Student: The target is peptidyl-prolyl cis-trans isomerase C: MADEVHCAHILVKTQKDANHLKERVLAGEDFGALAGEFSSCPSREHGGDLGWFGRGQMVKPFENAAFKAEPGEVCVCRTQFGWHVIKVLEKR

The starting nanobody, numbered sequentially along its chain, is: QLQLVESGGGLVQAGGSMRLSCAASGSISNYLMGWHRQAPGKQRELVAAIDSSGALYDDSVKGRFTISRDNTKNTVYLQMNSLKVEDTAVYYCARARGWLSVFNYWGQGTQVTVSS

Backbone model:
């Protein structure tokens, strides 16, 4: 059972935009480049990379999505910051 | 532990301006600082947040509100211009470890009332 996850994300305003970006990632576009172009979060400067985090550290909808996904999966969730496209890179 | 104290709220006419301050009892330099608001009958919502990398704003305040900070005074500001009646709320200062982290420390809030 994973104690920490490493993921990247793209933060946008609407679900429609998040779903479109998810489709572009699944079609093979570079996640980091899309984050740099479209994300509202400062992590865009590093391809949306958030580093490693454990439970209790991130807002609950984001935590739930990240810990539920398998490495390599891309998912979408809503938080108080907006809509996120999440790519889980690793678990440990 | 950390205390956050908001000030600067009050009554203002629509179209007016107001500046809120949040004094922290400890360092804010390596943290995400945010302003939230809660209008009567509504859920608390994030208005703006800032760290060393930049700021993010809710769409409802874009172009009207500016978040800023002074790390030497451990103080965060919210400059509110072109105020609307819809901006009426209790405004809360909060601190989180970083982007997407839970806000673990909250002030008691300051009332902002915008009259038409």
């Amino acid at each position: 059972m994973a104690d920490e996850v490493h993921c990247a994300h793209i933060l946008v305003k609407t679900q429609k935009d998040a779903n479109h970006l998810k489709e572009r990632v699944l079609a093979g576009e570079d996640f980091g480049a899309l984050a740099g172009e479209f994300s509202s979060c400062p992590s865009r400067e590093h391809g949306g990379d958030l580093g490693w985090f454990g439970r209790g550290q991130m807002v609950k909808p984001f935590e739930n999505a990240a810990f539920k996904a398998e490495p390599g999966e891309v998912c979408v969730c809503r938080t108080q910051f907006g809509w996120h496209v999440i790519k889980v890179l690793e678990k440990r | 532990q950390l205390q956050l104290v908001e000030s600067g709220g009050g009554l203002v006419q629509a179209g007016g301006s107001m500046r809120l301050s949040c004094a922290a009892s400890g360092s804010i330099s390596n943290y995400l600082m945010g302003w939230h608001r809660q209008a009567p009958g509504k859920q608390r919502e994030l208005v703006a947040a800032i760290d060393s990398s930049g700021a993010l704003y809710d769409d409802s305040v874009k172009g009207r509100f500016t978040i800023s900070r002074d790390n030497t005074k451990n103080t965060v500001y919210l400059q509110m211009n072109s105020l609307k009646v819809e901006d009426t709320a209790v405004y809360y200062c909060a601190r989180a470890r970083g982007w997407l982290s839970v806000f673990n420390y909250w002030g008691q809030g300051t009332q902002v009332t915008v009259s038409s």

Tutor: Every structure and outcome here comes from a computed prediction, not a measurement.

Student: So if I introduce L100H in the binder's CDR3 loop, does binding go down?

Tutor: No, it is predicted to hold steady. Leucine lies against the target's H9, F62, F81 and H84. Histidine keeps F62 and the backbone hydrogen bond to target V59, but trades the other rings for L50 and M58. The starting sequence remains the working design.

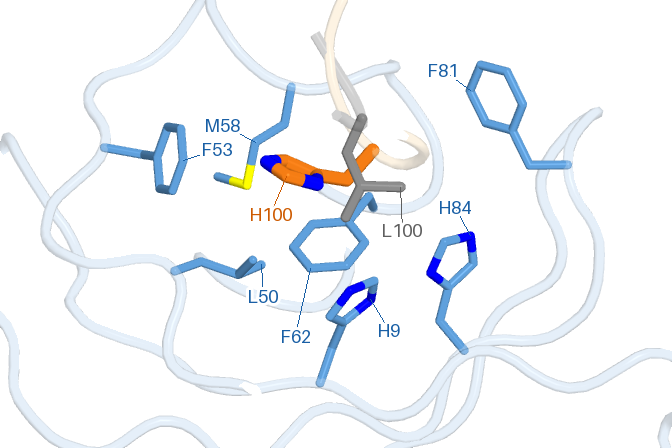
L100H, with the old side chain gray, the new one orange, and target residues including L50, M58 and F62 blue. Here and below, any dashes link polar atoms that lie close in one sampled model; the text follows the consensus of the predictions, so the two can differ.

Student: True or false: with L100I, the binder no longer binds as well as the working design.

Tutor: False; it is predicted to bind better, and the swap is kept. Isoleucine holds all of leucine's contacts and adds target M58, so its branching may fit this largely hydrophobic pocket more closely.

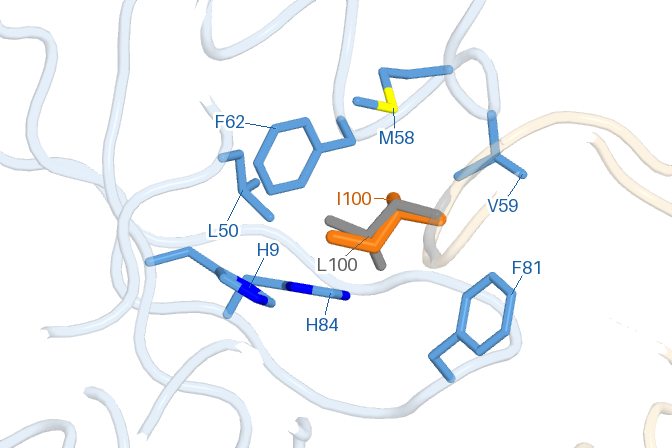
L100I among target H9, M58, F62, F81 and H84.

Student: Can you tell me whether I100L with S101R improves or worsens binding?

Tutor: Neither; it looks neutral in the prediction, so I100 and S101 stay. Leucine exchanges target M58 for L50. Where serine only grazes the target, arginine meets Q57 and M58 and hydrogen-bonds to Q57 and the W52 backbone, perhaps offsetting the loss of isoleucine.

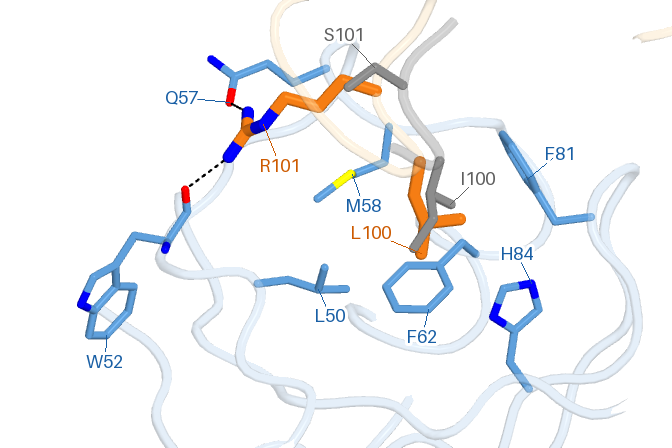
I100L and S101R with target W52, Q57, M58 and F62.

Student: Is binding worse or better with S53D in CDR2 and G98K in CDR3?

Tutor: Much better, as modelled, and both join the working design. Aspartate keeps serine's contact with target P42, adds E45 and hydrogen-bonds to H46. Glycine has no stable contact, whereas lysine rests on target M58 and hydrogen-bonds to the L50 and W52 backbone, whose carbonyls would suit its amine. This trial cannot divide the credit.

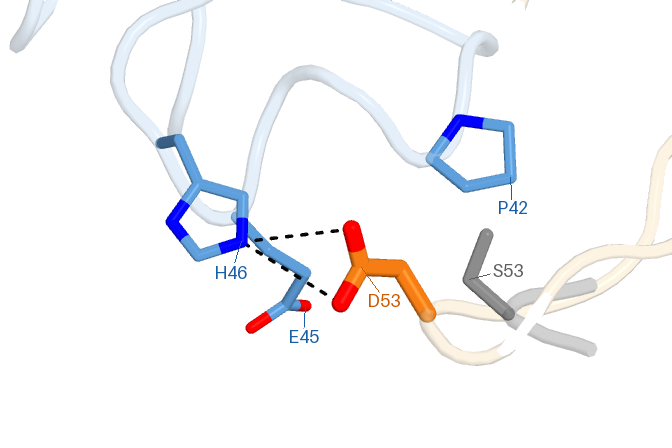
S53D beside target P42, E45 and H46.

Student: If I introduce D53S and G54A, does binding go down?

Tutor: Yes, predicted binding drops sharply. Serine loses aspartate's hold on target P42, E45 and H46, while alanine, like glycine, only brushes P42. The binder's K98 also loses both hydrogen bonds, suggesting that changes in CDR2 can unsettle CDR3.

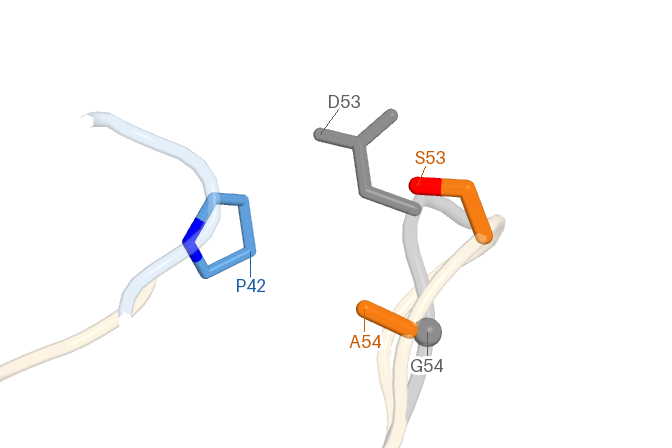
D53S and G54A near target P42, with the old binder laid onto the new pose.

Student: True or false: with D53Y and K98W, the binder no longer binds as well.

Tutor: True, it is predicted to bind far less well. Bulky rings replace the side chains that hydrogen-bond to target H46, L50 and W52. Losing those bonds may be the cause, but the variant cannot be placed reliably, so its contacts are unknown.

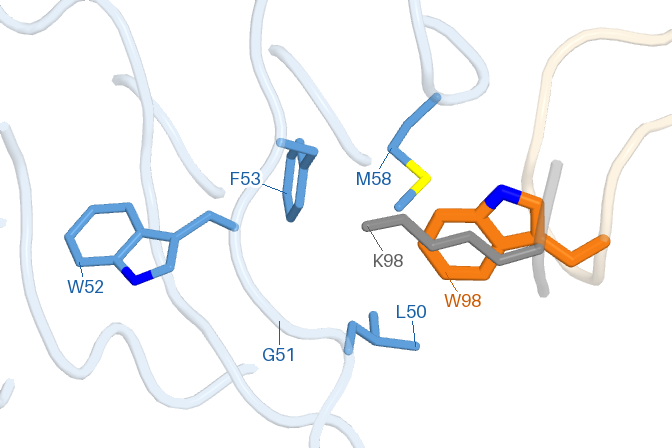
K98W with target L50, W52 and M58.

Student: Does K98Y with W99L improve or worsen binding?

Tutor: It greatly worsens predicted binding. The swaps remove both lysine's amine and the tryptophan ring that lies against target C41 and P42. No dependable arrangement emerges, and either swap could be responsible.

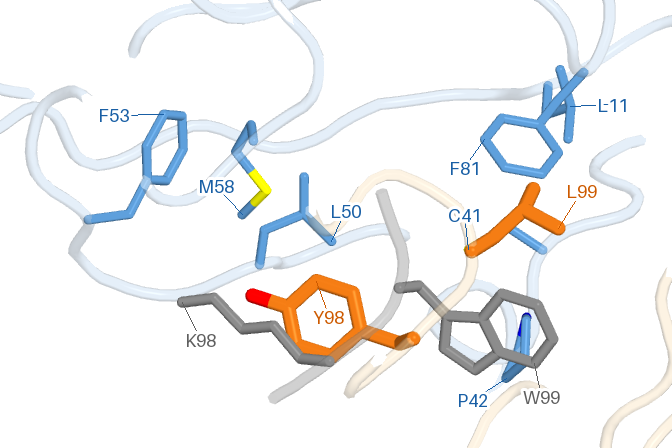
K98Y and W99L with target C41, P42, L50 and M58.

Student: Is binding worse or better with D53E and S101I?

Tutor: Far worse in the prediction, and the binder sits differently. Glutamate keeps none of aspartate's contacts. Serine skims target Q57, M58 and V59, but isoleucine presses on H9 and M58, so it may compete for the pocket that binder I100 occupies.

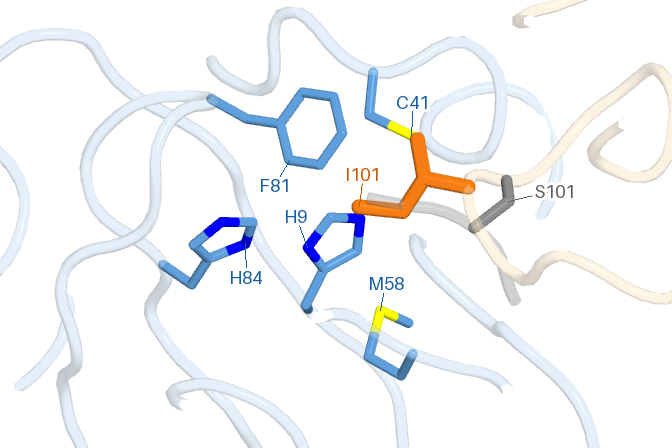
S101I near target H9 and M58, with the old binder laid onto the new pose.

Student: So if I introduce S101W alone, does binding go down?

Tutor: Yes, it is expected to fall steeply, and no trustworthy complex is found. Although serine makes little contact, the loop may be unable to accommodate a large, rigid ring there.

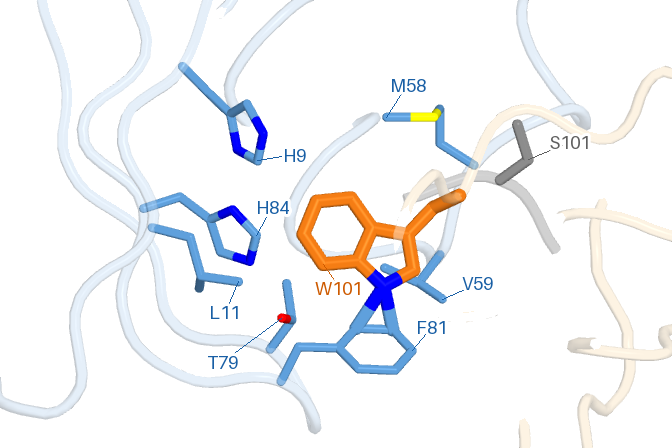
S101W with target H9, M58, V59 and F81.

Student: True or false: with I100P, the binder no longer matches the working design.

Tutor: True; modelled binding is much weaker, and the binder's placement is uncertain. Isoleucine sits in the pocket and pairs its backbone with target V59. Proline lacks a backbone NH and constrains the loop, which could disrupt both interactions.

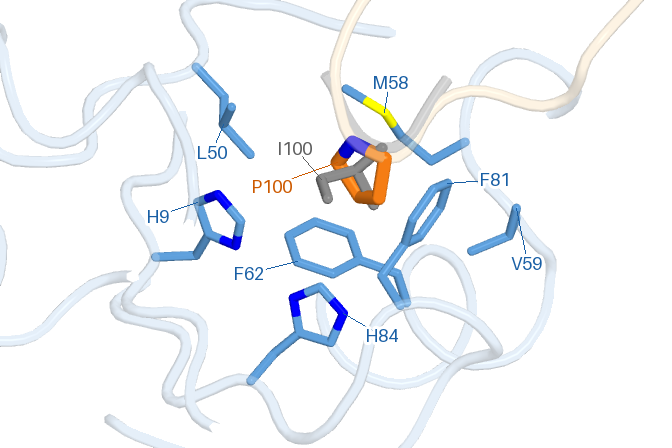
I100P with target H9, V59, F62 and F81.

Student: Can you tell me whether D53S with K98R improves or worsens binding?

Tutor: It worsens it, by the prediction. Serine retains target P42 but loses E45 and H46. Arginine keeps the bond to the target's L50 backbone but loses W52 and M58. Both positions give something up, so neither takes the blame alone.

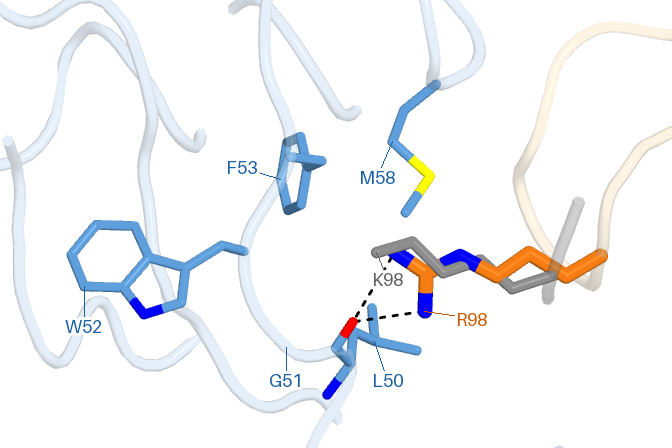
K98R beside target L50, W52 and M58.

Student: Is binding worse or better with just K98N?

Tutor: Much worse, as computed. Asparagine touches target F53 instead of L50, W52 and M58, and binder D53 loses its bond to target H46. This trial isolates lysine's importance: asparagine can donate hydrogen bonds too, but it is uncharged and probably too short.

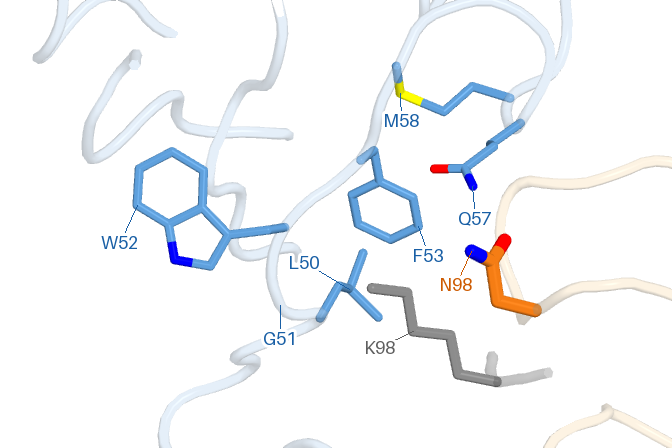
K98N with target L50, W52, F53 and M58.

Student: If I introduce I100W and V102I, does binding go down?

Tutor: No, predicted binding rises greatly, and both enter the working design. Tryptophan gives up target M58 but adds L11, C41 and L50, plus a hydrogen bond to H9. Binder residue 102 keeps its backbone bond to target Q57, while its packing moves from V59 to Q57. A fuller pocket is a plausible explanation, though neither swap is tested alone.

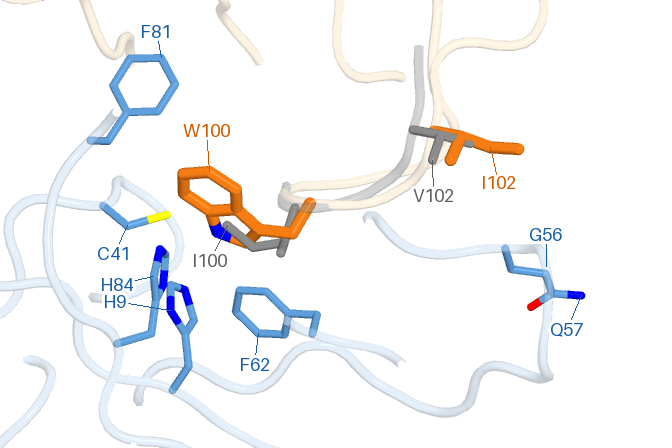
I100W and V102I with target H9, C41, Q57, F62 and F81.

Student: True or false: with D53L, the binder no longer binds as well.

Tutor: False; it is predicted to bind about as well, and D53 stays. Leucine lies against target P42, E45 and H46 without aspartate's hydrogen bond. Covering that patch may matter more than the bond or the charge.

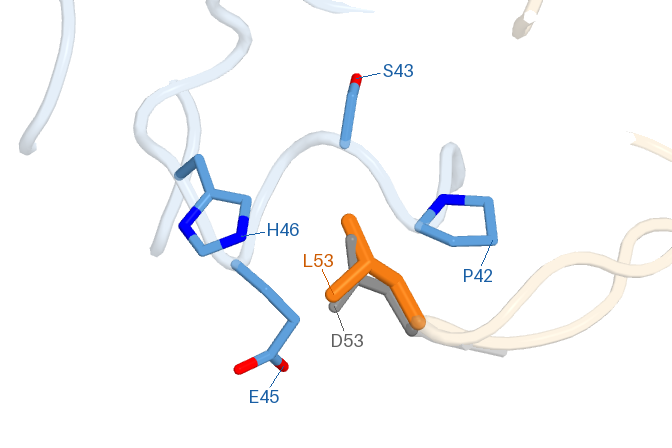
D53L beside target P42, E45 and H46.

Student: Does A55T with I102Y improve or worsen binding?

Tutor: It worsens computed binding severely, leaving no reliable placement. Binder A55 hardly reaches target P42, while I102 sits against target Q57. Either larger side chain might crowd its surroundings, but there are no new contacts to confirm that.

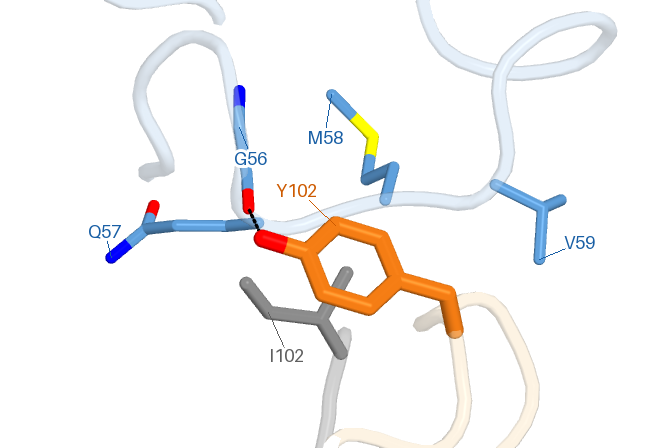
I102Y with target G56, Q57, M58 and V59.

Student: Is binding worse or better with D51I and D53L?

Tutor: Far worse as modelled, with no convincing complex. Since D53L alone is neutral, suspicion falls on D51I or the combination. Binder D51 only grazes target P42, so its contacts don't explain the loss.

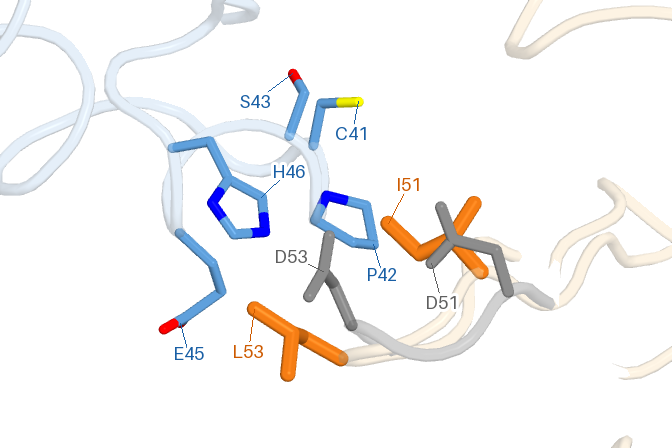
D51I and D53L near target P42, E45 and H46, with the variant laid onto the earlier design's pose.

Student: So if I introduce Y57I in CDR2, does binding go down?

Tutor: No, it holds steady in the prediction, and Y57 stays. Both side chains scarcely meet target F81, which may be why the swap matters little, although binder K98 loses its contact with target M58.

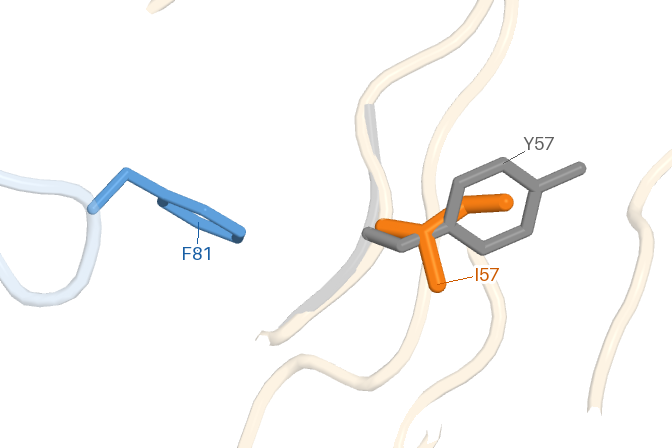
Y57I near target F81.

Student: True or false: with W100Y and S101M, the binder no longer binds as well.

Tutor: True, it is expected to bind far less well. The binder shifts, and tyrosine merely brushes target L50, while methionine meets M58 and takes over tryptophan's partners H9, F81 and H84. Binder D53 loses its contacts too. As with S101I, a hydrophobic neighbour may compete for the pocket, though neither case isolates that swap.

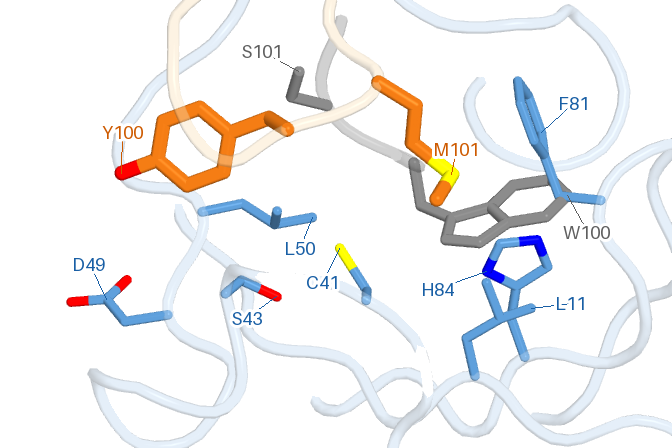
W100Y and S101M with target L50, F81 and H84, with the old binder laid onto the new pose.

Student: Which design comes out best overall?

Tutor: The one carrying S53D, G98K, L100W and V102I relative to the start. Its predicted binding is far better, and its interface is modelled with confidence: QLQLVESGGGLVQAGGSMRLSCAASGSISNYLMGWHRQAPGKQRELVAAIDSDGALYDDSVKGRFTISRDNTKNTVYLQMNSLKVEDTAVYYCARARKWWSIFNYWGQGTQVTVSS

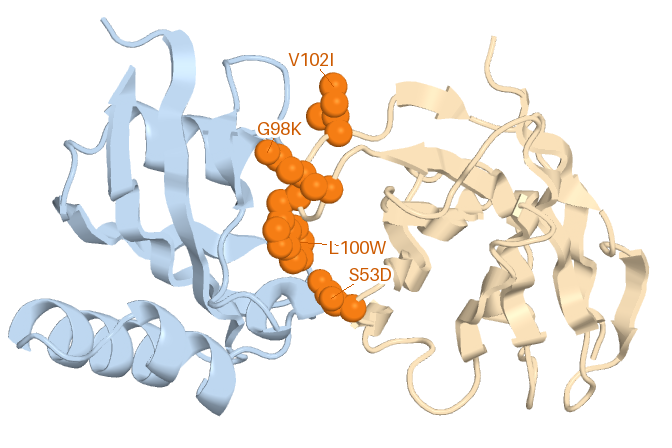
The final complex, with the target pale blue, the binder pale orange and side chains that differ from the start as orange spheres.

Student: What does this target want from a binder?

Tutor: The predictions favor a CDR3 that fills the pocket lined by target H9, L11, C41, L50, F62, F81 and H84. The best version has tryptophan at 100 paired with isoleucine at 102, their backbones bonded to target V59 and Q57. Alongside, binder W99 covers target C41 and P42, and lysine at 98 offers a long, charged donor to the target's L50 and W52 backbone. In CDR2, either aspartate or leucine at 53 serves to cover target P42, E45 and H46.

They disfavor proline at 100, asparagine at 98 and tryptophan at 101. Isoleucine and methionine at 101 also appear in much poorer pairs, so serine is the safer choice, with arginine apparently tolerated. Swaps at binder 51, 54 and 55, and tyrosine at 102, deserve caution as well, though each is seen only alongside another change.